# A nanobody against an ABC transporter G family member 23-like protein

The target surface covered by this nanobody is a loop and an adjoining helical stretch, with aromatic side chains flanked by charged ones. It belongs to an ABC transporter G family member 23-like protein from Euteleosteomorpha, and the sequence may represent just one domain.

Target: MATEAAAADDAATTGGPPEYTEMEEQLAEGRMKADEEAPPPSPGLGGSAIRCREVCRSYGELKVLNNLNLTVPQGQIYGLLGPSGCGKTTLLKCIVGTLKISRGHISVLGKPPAFPGHQVPGRMVGYMPQDLALYNEFTISDTLTFFGRIHGLSSKDTQARMDFLVDFLDLPQKSKLVRNLSGGQKRRVSLGAALLQNPQLLILDEPTVGVDPVLRAKIWQHLVEIVKTGKVSVVITTHYIEEARQANV

Starting nanobody: QVQLQESGGGLVQPGGSLTLSCAASGYTSSLITTGWFRQAPGKENEGVAAIVILIDKTTYADSVKGRFTISRDNAKDTVYLRMNSLKPEDTAIYYCASATSLPGSRDEYDYWGQGTQVTVSS

Computed backbone of the complex, before any changes:
């Protein structure tokens, strides 16, 4: 943690008990003070997609995040390495805005997370959480259609994205209920939901766990292609060394 | 805030039909799911039918499949339960409920109507 520039890429690996990731706080308001580091030289997105400054998050006496500094460049795949339970999931939830930080500052796409009207959480960010949060009574088709609708995609665009993703992710038939999917299949559906909306920022929590090497390579190549536009940034957590070497940072 | 108002209950002969209405008012754009529940005397409250508004996904209790149909009219913020081939066992107070989420149980519904009585005389 002492060498901020060199350690920023790995600072999220500080460990802690995983069950604290279940403690989510509702974020209903923006911060009283806006982040001054978000002047828009390239309005909104110039240079950094995520900036964390001295971020702390504690659950009682347990410091899960302790003065974390992190900068995720815009238009790149940024990899977070570390073993399970090291605080990566807590950091991602803070970035998305579903978990409140104890102190410090986070800027996501130019504004603090959960800032009113920012759509973080929301349609600006595709988020694949570790716990997946899928609705068991939906089919695969219901799930992807629902995510298309809440993010404002037309019926035509939703159908086209769904057809692509079902084939791309090797999903089972679309009529199959989520409750009847394997854990690996559920993960791939969740990844599909995160990709569906074509977000400006993708946050993927171990998206390729339990995925065969051929499909894993396909997924990584797709992420490389979408960041080439310079308009999409990706944060991915993984403990696979090869996947991290493919990330831009 | 959302308020729900049921209507359309009443007395009907076995084999008859009724259509219940659930009119929503207030901030209805936040609603994701609307469902119908019923409580017969001495029985627990049970789910009857539900519709996920954004995708028109409908679900039904096994006891009413093929006889009841849930539908909606977006222009009027109203959800309907068309009940056909009614049986004395369908006698109950019917409640409309709505949620701002995808509920897995009745406890996850946020707004409830007052209930409307349906009586199927034998």

All structures and binding outcomes here are computational estimates, and none has been measured. Numbering runs sequentially along each chain rather than following an antibody scheme.

At the start, the binder's Ile32 (CDR1), Val52, Leu54 and Ile55 (CDR2), and Leu102 (CDR3) gather around the target's Phe146. Binder Lys57 forms a salt bridge with target Asp142, while binder Leu54 and Pro103 make backbone hydrogen bonds to target Arg149 and Tyr135, respectively. Each round mutates the binder and is compared with the working design, the best so far.

## CDR2 and the target helix

Round 1 combines p.Leu54Phe and p.Lys57Asn, and the interaction with the target is predicted to weaken. Leu54 lies against the target's Phe146 and Ile150, and Lys57 pairs with Asp142; the variant has no reliable placement. A bulkier ring may crowd the helix, and neutral asparagine cannot form a salt bridge, but the two effects cannot be separated.

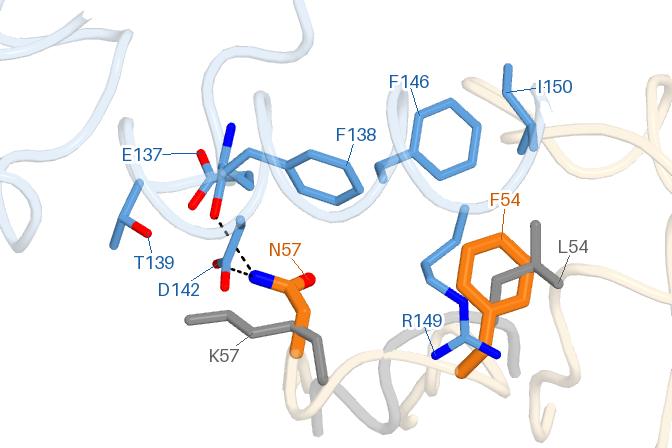
The p.Leu54Phe and p.Lys57Asn sites near target Asp142, Phe146, Arg149 and Ile150, with old side chains gray, new ones orange and target residues blue. In every panel, a dashed line is a polar contact in that particular model; a bond that most other predictions lack is treated as absent in the text.

## CDR3 and the target loop

In round 2, p.Gly104Gln makes for a better predicted binder. Glycine has no steady contact, whereas glutamine rests against the target's Tyr135. Adding a side chain probably puts unused loop surface to work. Gln104 enters the working design.

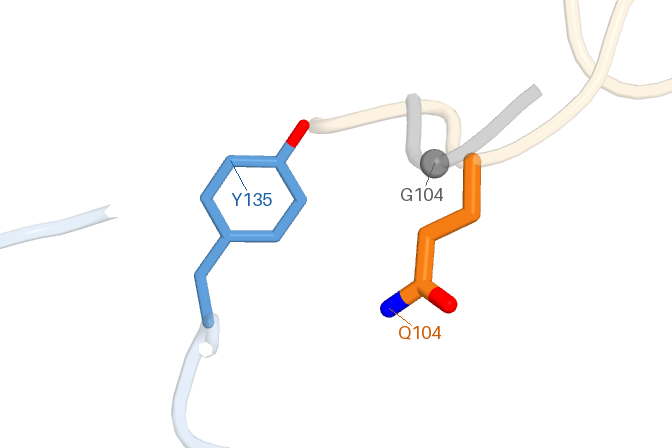
The p.Gly104Gln mutation beside target Tyr135.

With p.Pro103Leu in round 3, the binder's modelled hold is much weaker. Pro103 makes the backbone hydrogen bond to target Tyr135, and with leucine the binding position becomes uncertain. The larger side chain may disturb the shape of CDR3.

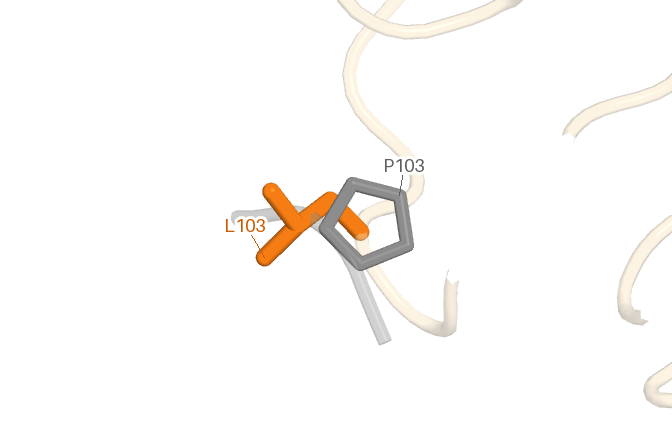
The p.Pro103Leu mutation, with no target residue near enough to draw.

## The aromatic patch and its rim

Round 4 pairs p.Leu54Phe with p.Ile55Leu, and the predicted interaction is greatly weakened. Ile55 sits among the target's Phe138, Asp142, Thr145 and Phe146, next to Leu54's place on the helix. The variant's contacts cannot be established. Phe54 appears in both losing CDR2 pairs, which casts suspicion on it without isolating it.

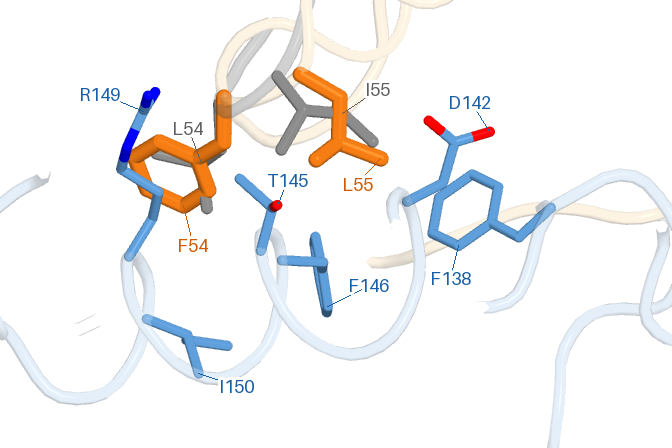
The p.Leu54Phe and p.Ile55Leu variant laid onto the earlier pose, near target Phe138, Asp142, Phe146 and Ile150.

In round 5, p.Leu102Asn gives a worse predicted binder. Leu102 nestles against the target's Tyr135, Phe138 and Phe146, linking loop and helix, while the asparagine variant finds no dependable fit. A polar amide is probably a poor match for these rings.

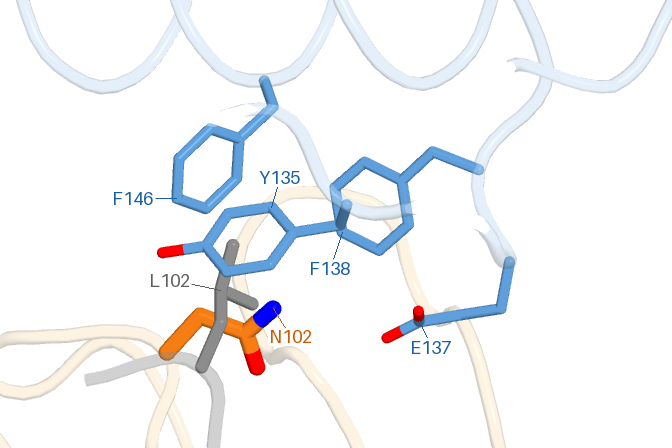
The p.Leu102Asn mutation among target Tyr135, Phe138 and Phe146.

Round 6 introduces p.Val52Trp and p.Leu54Gln, and the computed hold is far weaker. Val52 touches target Phe138 and Phe146, and Leu54 touches Phe146 and Ile150; afterwards, no arrangement is convincing. Tryptophan may overfill valine's space, or glutamine may suit the nonpolar surface poorly.

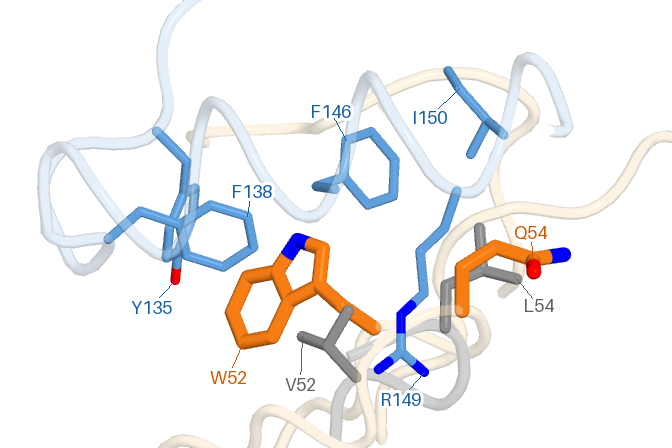
The p.Val52Trp and p.Leu54Gln mutations near target Phe138, Phe146, Arg149 and Ile150.

In round 7, with p.Ile32Thr, p.Lys57Asn and p.Leu102Ser, the interaction is expected to weaken sharply. Ile32 and Leu102 both cover target Phe146, and Lys57 now leans on Phe138 as well as pairing with Asp142. The variant cannot be placed with confidence. It gives up nonpolar surface and a positive charge together, so no single mutation takes the blame.

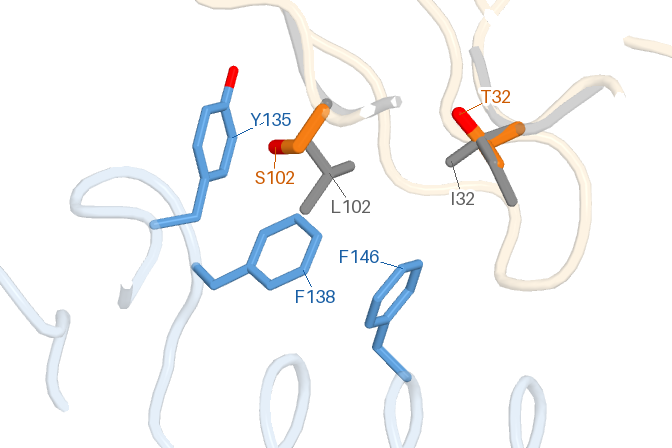
The p.Ile32Thr and p.Leu102Ser sites laid onto the earlier pose, beside target Tyr135, Phe138 and Phe146.

Round 8 tests p.Ile55Ser with p.Lys57Tyr, making for a much worse predicted binder. Both original residues touch target Phe138 and Asp142, and the new pair leaves the complex poorly defined. Serine offers little nonpolar surface and tyrosine no positive charge, so either could contribute.

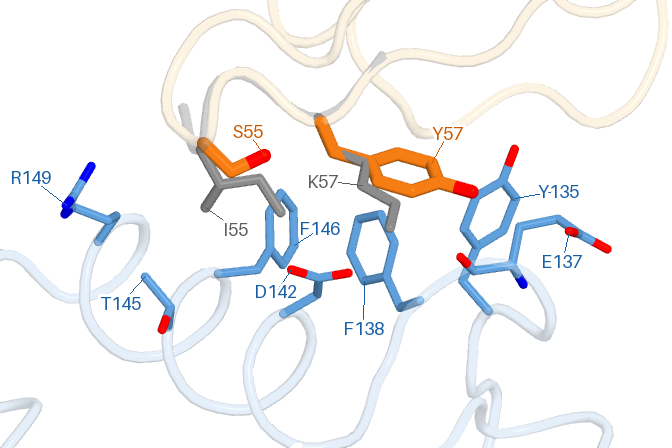
The p.Ile55Ser and p.Lys57Tyr variant laid onto the earlier pose, near target Phe138, Asp142, Thr145 and Phe146.

## Contacts across the loop and helix

With p.Pro103Arg in round 9, the modelled hold is weaker. Proline's backbone hydrogen bond to target Tyr135 disappears, and arginine finds no steady partner. The binder also shifts, and its Gln104 loses Tyr135. As with leucine, a large side chain here seems to unsettle CDR3.

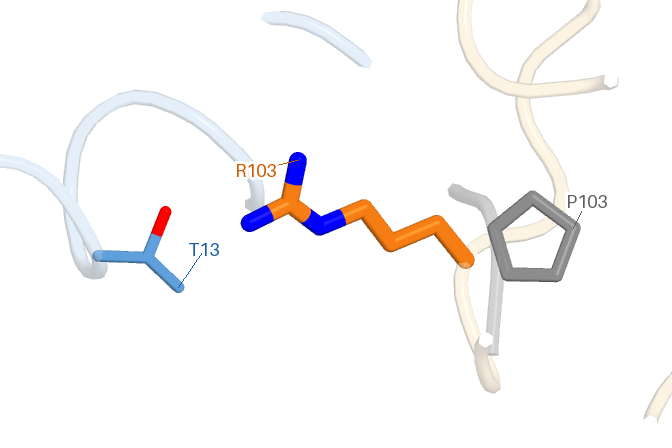
The p.Pro103Arg mutation with the old binder laid onto the new pose, near target Thr13.

Round 10 combines p.Leu54Ala and p.Gln104Asn, and the predicted interaction is strengthened. Ala54 gives up target Ile150 but keeps Phe146 and the backbone hydrogen bond to Arg149, a bond that needs no long side chain. Asn104 keeps Tyr135, adds contact with Asn136, and hydrogen bonds to the backbone of target Leu134 and Asn136. The shorter amide appears well placed for this loop.

Elsewhere, binder Val52 gains target Tyr135 and binder Thr59 gains target Glu137, while Pro103 loses its hydrogen bond. The binder may be seating itself a little differently, and credit belongs to the pair. Both mutations are carried forward.

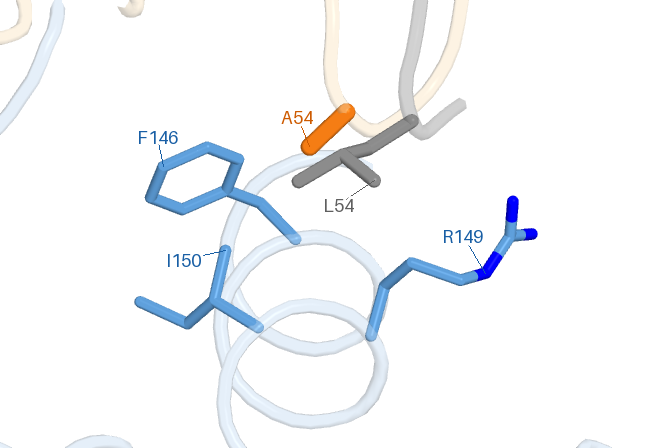
The p.Leu54Ala mutation beside target Phe146, Arg149 and Ile150.

In round 11, p.Val52Met, p.Ala54Tyr and p.Asn104Tyr make for a far worse predicted binder. Val52 and Ala54 sit against target Phe146, and Asn104 bonds to the loop backbone; their replacements yield no trustworthy complex. All three are larger, so crowding is plausible, as is loss of the amide's hydrogen bonds.

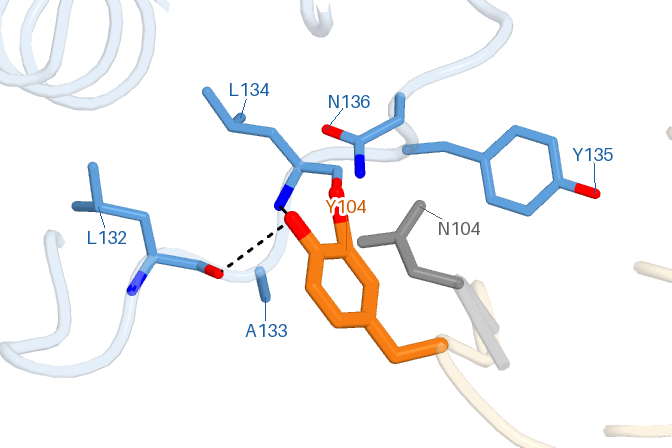
The p.Asn104Tyr mutation beside target Leu134, Tyr135 and Asn136.

Round 12 brings p.Ala54Gln, p.Ile55His and p.Asn104Leu, and the expected hold is much weaker. Ala54 and Ile55 both meet target Phe146 and Arg149 in the working design, but the variant's position is unresolved. The mutations put polar groups against the aromatic patch and remove the amide that bonds to the loop, and either change could be costly.

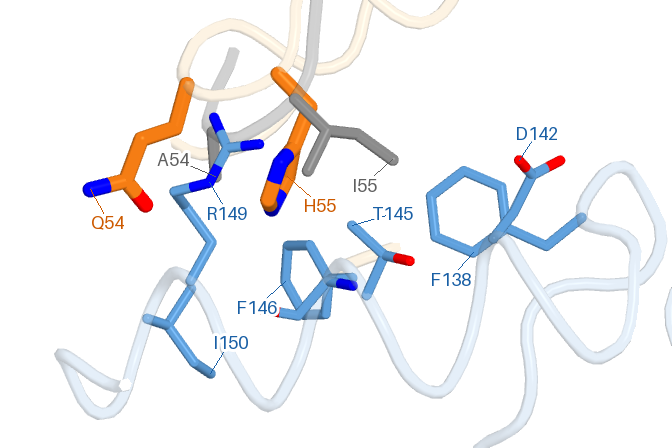
The p.Ala54Gln and p.Ile55His sites laid onto the earlier pose, near target Phe138, Thr145, Phe146 and Arg149.

In round 13, with p.Thr34Met, p.Ile55Leu and p.Pro103Ala, the interaction is predicted to strengthen. Leu55 keeps target Phe138 and Phe146 while trading Thr145 and Arg149 for Asp142. Position 34 in CDR1 has no steady contact before or after, and Ala103, like proline, only grazes target Tyr135. These contacts do not clearly explain the gain. All three mutations join the working design, and Leu55's presence here further suggests that Phe54 hurt round 4.

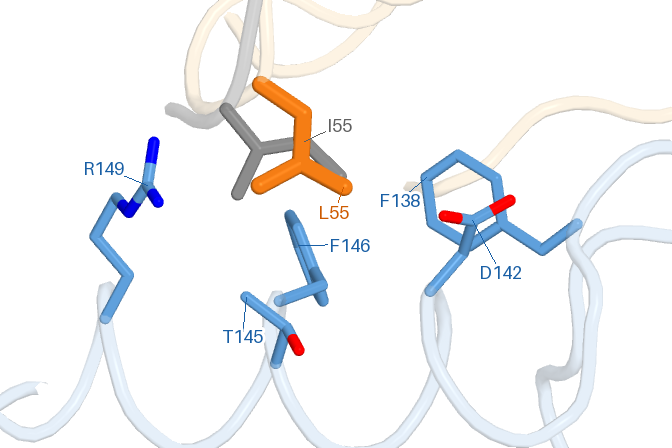
The p.Ile55Leu mutation among target Phe138, Asp142, Thr145, Phe146 and Arg149.

In round 14, p.Leu102Phe gives a far worse predicted binder. Phenylalanine retains leucine's contacts with target Tyr135, Phe138 and Phe146, and adds Ala133, Leu134 and Phe147. The extra contacts do not account for the loss, though the ring may strain the fit. Touching more of the target need not improve a design.

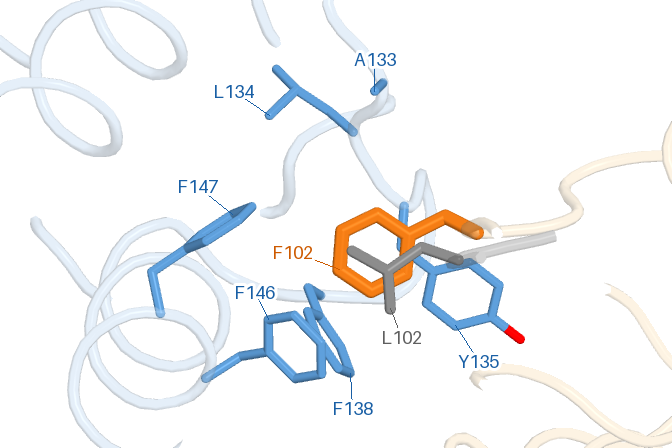
The p.Leu102Phe mutation among target Ala133, Leu134, Tyr135, Phe138, Phe146 and Phe147.

## The whole interface

The best design comes from round 13 and carries p.Thr34Met, p.Leu54Ala, p.Ile55Leu, p.Pro103Ala and p.Gly104Asn. It is predicted to bind far better than the starting nanobody, with moderate confidence in the modelled interface.

Final nanobody: QVQLQESGGGLVQPGGSLTLSCAASGYTSSLITMGWFRQAPGKENEGVAAIVIALDKTTYADSVKGRFTISRDNAKDTVYLRMNSLKPEDTAIYYCASATSLANSRDEYDYWGQGTQVTVSS

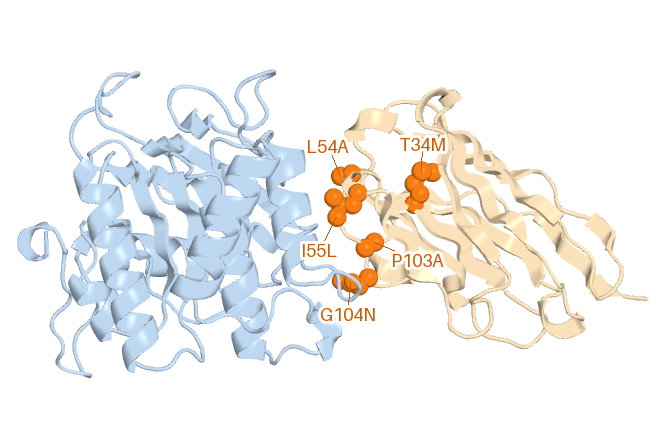
The final complex, with the target pale blue, the binder pale orange and side chains that differ from the start as orange spheres.

The predictions favor aliphatic side chains of modest size against the target's Tyr135, Phe138 and Phe146, supplied by binder Ile32, Val52, Leu55 and Leu102. Position 102 has the most direct evidence, since both a polar and an aromatic replacement fare worse on their own.

Around that core, the predictions favor a small residue at binder position 54 that keeps the backbone bond to target Arg149, a positive Lys57 opposite target Asp142, and an amide at 104, with asparagine reaching the target loop's backbone. They argue against large side chains at 103. Bulk at 52 or 54, polar residues at 32 or 55, and loss of Lys57's charge also look best avoided, although those lessons rest on combined mutations.